The target, a putative nucleic acid-binding PIN domain protein from Archaea: MIVIDASAIAKYVLKEEHWEQVRDYLTAEPRSLDLALAEVSNAIWKHQVIYRKISSSEAKVLFKVLQKLGADVLILESFVGYLSGATEIAVKLGLDVVFIE

The starting design, a 94-residue minibinder: GKIRRRVIDNGNVTTTESDADNYEEVKAAFLDPLANAALNDPEVPADAADAFAEADDDDYEVDIDIDLAAGELTITWRVGDRTVVVILTYDPNQ

Here is the predicted structure of the unmutated complex.
Amino acid sequence: MIVIDASAIAKYVLKEEHWEQVRDYLTAEPRSLDLALAEVSNAIWKHQVIYRKISSSEAKVLFKVLQKLGADVLILESFVGYLSGATEIAVKLGLDVVFIE
Amino acid sequence: GKIRRRVIDNGNVTTTESDADNYEEVKAAFLDPLANAALNDPEVPADAADAFAEADDDDYEVDIDIDLAAGELTITWRVGDRTVVVILTYDPNQ
Repeated sequence: MIVIDASAIAKYVLKEEHWEQVRDYLTAEPRSLDLALAEVSNAIWKHQVIYRKISSSEAKVLFKVLQKLGADVLILESFVGYLSGATEIAVKLGLDVVFIE
Repeated sequence: GKIRRRVIDNGNVTTTESDADNYEEVKAAFLDPLANAALNDPEVPADAADAFAEADDDDYEVDIDIDLAAGELTITWRVGDRTVVVILTYDPNQ
């Protein structure tokens, strides 16, 4: 089991430096939060619209690649469900939870 | 087992094969063309890649179909009348 975050997924999708290492991690039952897909989507959008490093056609294809990763390659866990579970664990352990904005 | 790769360029078919000993190697082999789908697949004929790079956004389309558990990947690039299809399949019994 390997946990992979949005910055790593973005390296694979955008073929940034070390993307091949991420490809290798993707073969080993990679887990990520579903929120990571939104973060990578934003990275693709920035590369198209802000940085102008990719065309709109290329961005459209990269969104399809990301969709296929989320559907067929990544094991996604719910970010909202994780927050609910973390609060329950803290109550069971008698811990105080403090949120800092 | 064997990974079979077919490149279909407007009816011209090129087939190659390679070995894969386990599903991690199959996944790695399939994740390479997936990563290259938007940003220049080196296995696409060079003149087709040039046409794709010069295409207007409205004329350019890529379709991706992947099922790692079944050992199947298909990527289709289309610009105007030009269609290139790359198909990878894995046969564990070959």

The site is mostly helical. The binder's first helix lies across target Tyr12, Lys15, Trp19, Arg23 and Thr27, while a loop and its third strand follow the target from Ser56 to Val73. Every structure and verdict here comes from computation, and none has been measured at the bench. Each candidate makes replacements in the working design, the best so far, and is compared with it.

Should P33M/N40D/T89E bind worse than the starting design? Binder Pro33 in the first helix, Asn40 in the following loop and Thr89 in the fifth strand have no lasting contact with the target.

Prediction: No, it should bind better, and it becomes the working design. Asp40 forms a salt bridge with target Lys15, while Met33 and Glu89 make no steady contact. The charge pair is a plausible cause, but three replacements share the credit.

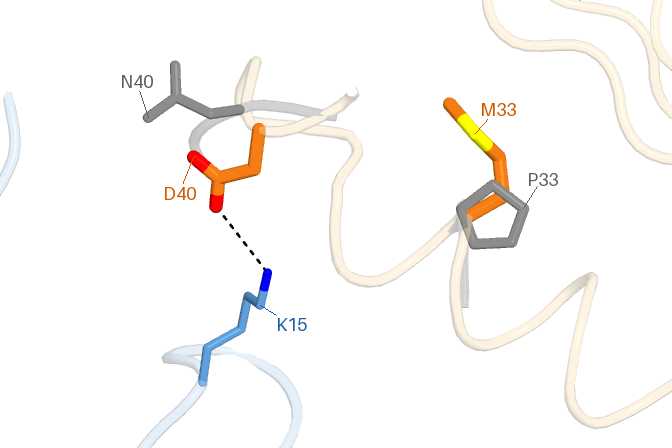
N40D and P33M with target Lys15, showing old side chains in gray, new ones in orange and target residues in blue. Only one of the repeated predictions is pictured each time, with dashes for its possible hydrogen bonds; the text counts only contacts that most of the models share.

Would ordering Y60F give us a better binder? The binder's loop residue Tyr60 rests against target Ser57 and Val61, and has a backbone hydrogen bond with target Lys60.

Prediction: Yes, a better binder is expected, and Phe60 is carried forward. It keeps those contacts, and both it and binder Val62 now lean on target Lys60. A ring without the hydroxyl may sit more comfortably against the lysine's hydrocarbon stem.

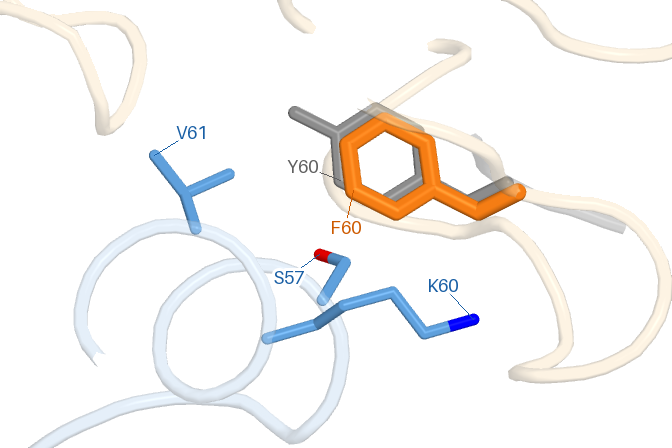
Y60F with target Ser57, Lys60 and Val61.

Does I64N improve predicted binding? Binder Ile64, in the third strand, nestles among target Lys64, Val65 and Lys68, with a backbone hydrogen bond to the last.

Prediction: No, it should bind far worse. Asn64 retains only the backbone bond. A polar amide is probably a poor match for a patch made of a valine and two lysine stems.

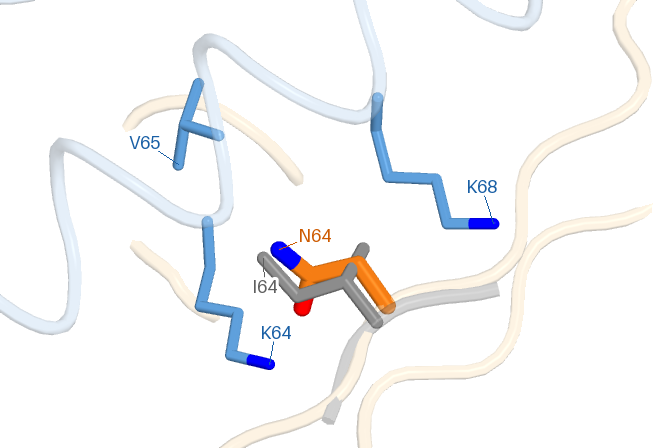
I64N with target Lys64, Val65 and Lys68.

Put plainly, does L34V/I64V/L68R help or harm? Besides Ile64, this changes binder Leu34, which reaches target Val65 from the first helix, and Leu68, which meets target Val73 from a loop.

Prediction: It harms modelled binding badly. The binder finds no reliable placement, so there are no new contacts to read. Shrinking two hydrophobic side chains and charging a third may remove too much at once.

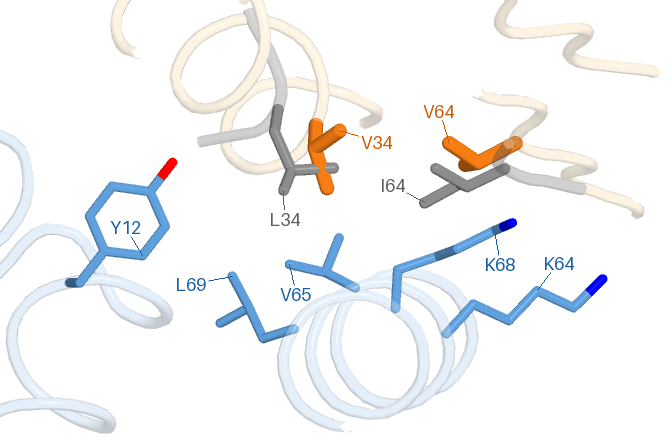
I64V and L34V with target Tyr12, Lys64, Val65, Lys68 and Leu69.

Does K27Q/L34V/A38Y reduce predicted binding? In the binder's first helix, Lys27 touches target Thr27 and hydrogen bonds to its backbone, and Leu34 meets target Val65. The binder's loop residue Ala38 lies against target Val61 and Leu62.

Prediction: Yes, it should reduce it sharply. Gln27 loses the hydrogen bond, Val34 keeps its contact, and Tyr38 trades target Leu62 for Glu58. The ring may be too bulky here, though no single replacement can be blamed.

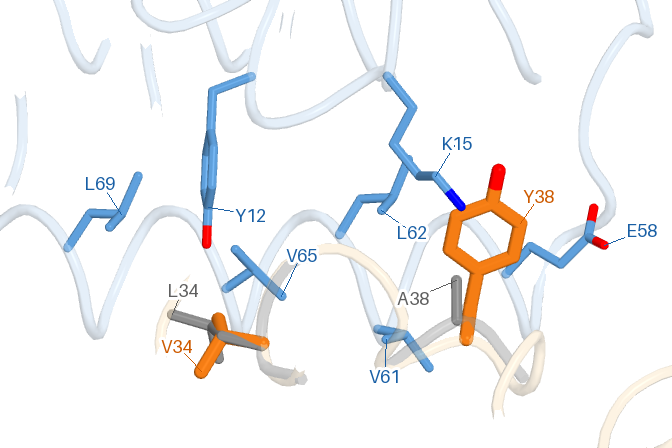
A38Y and L34V with target Tyr12, Lys15, Glu58, Val61, Leu62, Val65 and Leu69.

As we choose what to keep, should F60E bind worse than the working design? Binder Phe60 covers target Ser57, Lys60 and Val61.

Prediction: Yes, it should bind far worse. Glu60 keeps Ser57 and the backbone bond, but no longer lies against Lys60 or Val61. No salt bridge appears, suggesting that this spot values nonpolar cover over an opposite charge.

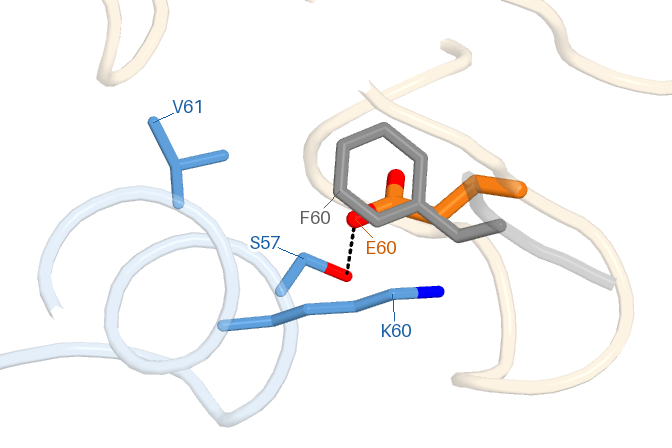
F60E with target Ser57, Lys60 and Val61.

Would I64E be a better binder to order? Binder Ile64 still sits against target Val65, between Lys64 and Lys68.

Prediction: No, a much worse binder is expected. Glu64 touches both lysines without forming a salt bridge and, like asparagine, gives up Val65. That lost hydrophobic contact is a likely cost.

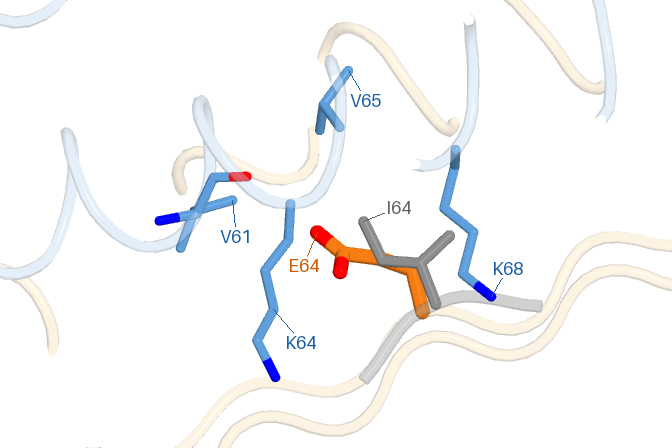
I64E with target Val61, Lys64, Val65 and Lys68.

Quick question: does A28L/D32E/L68K raise predicted binding? In the binder's first helix, Ala28 only grazes target Arg23, Asp24 and Thr27, and Asp32 forms a salt bridge with Arg23. Binder Leu68 meets target Val73.

Prediction: No, binding should stay about the same, and the working design stands. Leu28 settles against all three neighbours, Glu32 keeps the salt bridge, and Lys68 exchanges Val73 for a hydrogen bond to the backbone of target Asp72. Gains and losses may cancel.

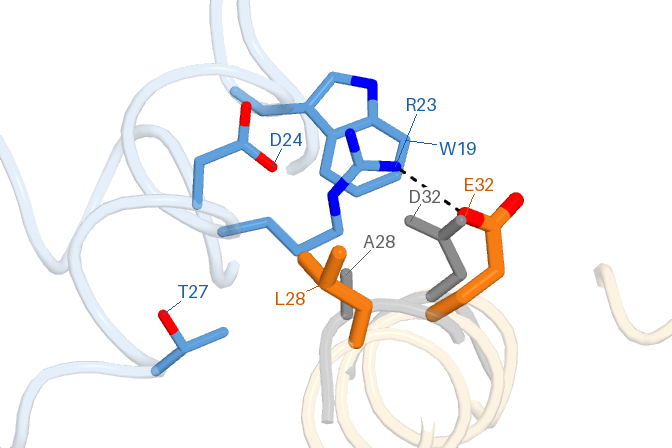
A28L and D32E with target Trp19, Arg23, Asp24 and Thr27.

Does A53Q help or harm? Binder Ala53, in the second helix, just brushes target Ser55 and Ser57.

Prediction: Neither, really, in the model, so it is not kept. Gln53 hydrogen bonds to target Ser55 and Glu58. Such bonds may do little more than replace those these groups already make with water.

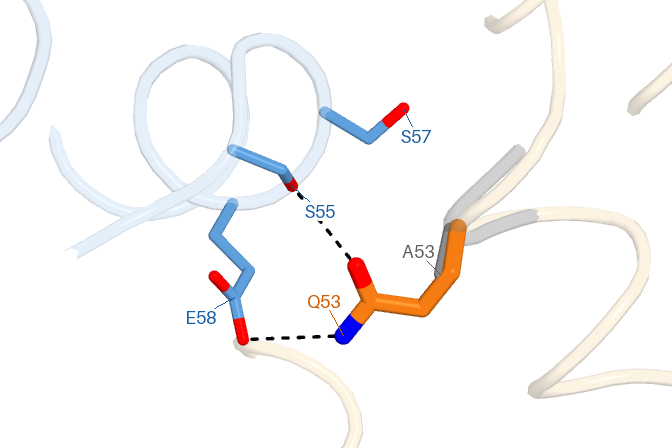
A53Q with target Ser55, Ser57 and Glu58.

Does A28D/F52D/A53D weaken predicted binding? Binder Ala28 and Ala53 hardly reach the target, while Phe52, in the second helix, has a backbone hydrogen bond with target Ser57.

Prediction: Yes, it should weaken it greatly. Asp28 lands near target Asp24, Asp52 and Asp53 hold no contact, and binder Asp40 loses its salt bridge. Charge repulsion could contribute, as could a fold unsettled by losing Phe52.

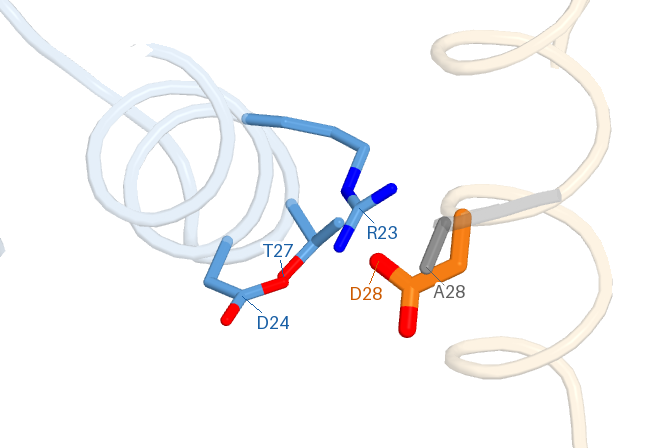
A28D with target Arg23, Asp24 and Thr27.

Should we expect F60V to bind worse than the working design? The ring of binder Phe60 spans target Ser57, Lys60 and Val61.

Prediction: Yes, it should bind worse, though the drop is smaller than with glutamate. Val60 keeps only the backbone bond. Being hydrophobic is apparently not enough without the ring's reach.

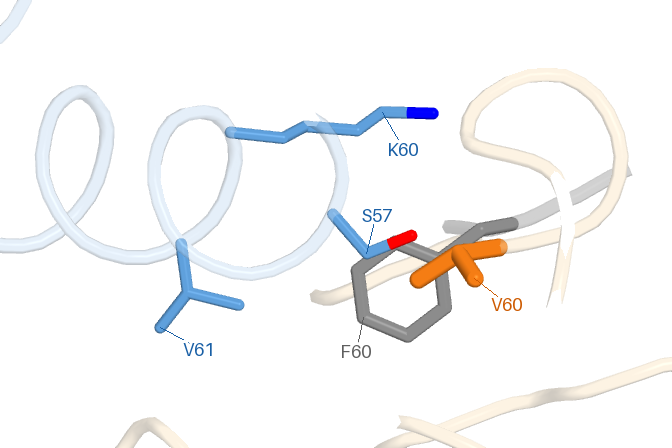
F60V with target Ser57, Lys60 and Val61.

Would ordering L31M get us a better binder? From the first helix, binder Leu31 touches target Arg23, Leu26, Thr27 and Val73, and has a backbone hydrogen bond with target Tyr12.

Prediction: No, a worse binder is expected. Met31 keeps that bond, Leu26 and Val73, and leans on Tyr12, but lets go of Arg23 and Thr27. Branched leucine seems to fill this space better than a flexible, unbranched chain.

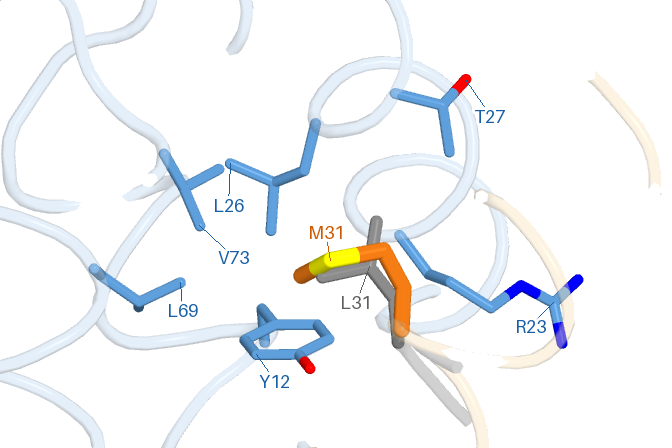
L31M with target Tyr12, Arg23, Leu26, Thr27, Leu69 and Val73.

Does K27T/A38M/F52L make for tighter predicted binding? Binder Lys27 hydrogen bonds to target Thr27, Ala38 meets target Val61 and Leu62, and Phe52 has its backbone bond with target Ser57.

Prediction: No, it should bind worse. Met38 adds target Glu58, and Leu52 spreads over Ser57, Glu58 and Val61. However, the hydrogen bonds at binder positions 27 and 52 disappear, as do several contacts elsewhere, which may outweigh the added packing.

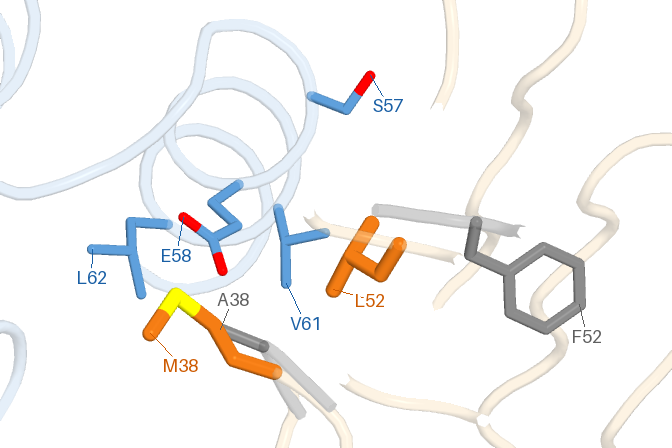
A38M and F52L with target Ser57, Glu58, Val61 and Leu62.

In plain terms, does K27Q alone help or harm? Binder Lys27 lies along target Thr27 and hydrogen bonds to its backbone.

Prediction: It harms modelled binding. Gln27 still touches Thr27, but the bond is gone and binder Leu31 slips off that residue too. The same losses accompany both earlier replacements of Lys27, so its length and charge may help seat the helix.

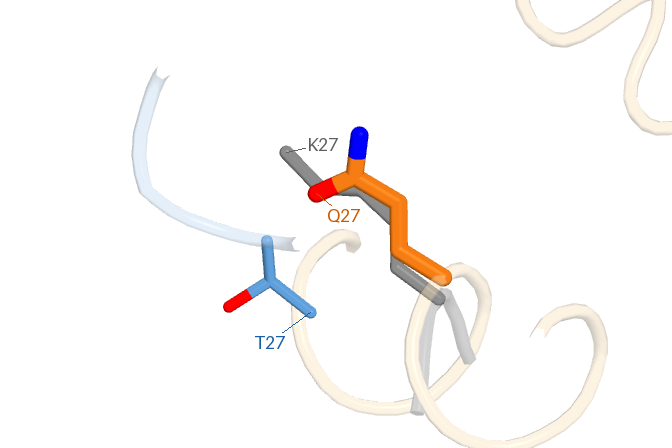
K27Q with target Thr27.

Does F30L/D40E/W77Y lower predicted binding? Binder Phe30, in the first helix, has no steady target contact, Asp40 pairs with target Lys15, and Trp77, in the fourth strand, skims target Val61.

Prediction: No, it should raise it, and this becomes the working design. Glu40 keeps the salt bridge, Leu30 and Tyr77 remain marginal to the interface, and binder Ala38 and Leu39 now reach target Glu58. The loop may have settled closer, but the contacts do not reveal which replacement is responsible.

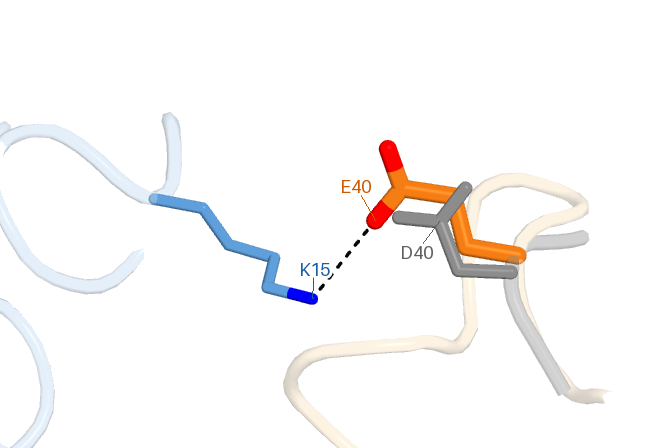
D40E with target Lys15.

In deciding what to keep, should we expect I64D to bind worse? Binder Ile64 retains its contacts with target Lys64, Val65 and Lys68.

Prediction: Yes, it should bind worse than the working design. Asp64 holds on to Lys68 alone, without a salt bridge. Like asparagine and glutamate it loses Val65, though the contacts do not explain why its penalty is milder.

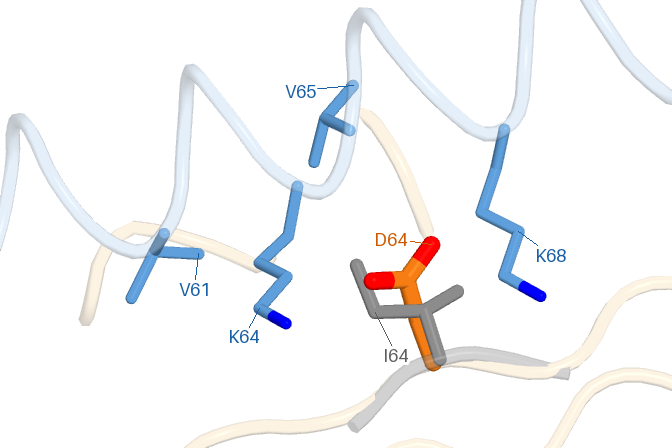
I64D with target Val61, Lys64, Val65 and Lys68.

The best design overall carries F30L/P33M/N40E/Y60F/W77Y/T89E. It has a confidently modelled interface and is predicted to bind far better than the start.

Its sequence: GKIRRRVIDNGNVTTTESDADNYEEVKAALLDMLANAALEDPEVPADAADAFAEADDDDFEVDIDIDLAAGELTITYRVGDRTVVVILEYDPNQ

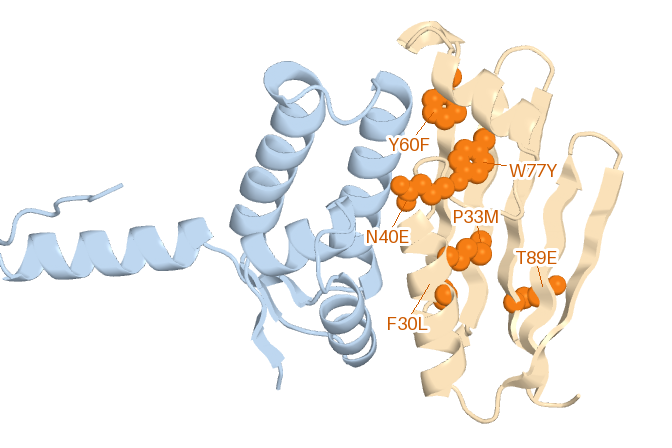
The whole final complex, with the target pale blue, the binder pale orange and side chains that differ from the start as orange spheres.

For this target, the predictions favor well-fitted hydrophobic side chains at three binder positions: leucine at 31 against target Arg23, Leu26 and Thr27, phenylalanine at 60 over target Lys60 and Val61, and isoleucine at 64 against target Val65. They also prefer lysine at binder position 27, although its hydrogen bond is absent from the final model. Acidic residues at binder positions 32 and 40 pair with target Arg23 and Lys15, and Leu34, Ala38 and Phe52 look worth keeping, but none of these five is changed in isolation.

The predictions argue against a smaller side chain at binder position 60, polar ones at 64, and acids at either, however inviting the nearby target lysines look. More tentatively, they discourage bulk at binder position 38 and a negative charge facing target Asp24. Extra contacts from binder positions 28 and 53 bring no predicted gain in the candidates tried.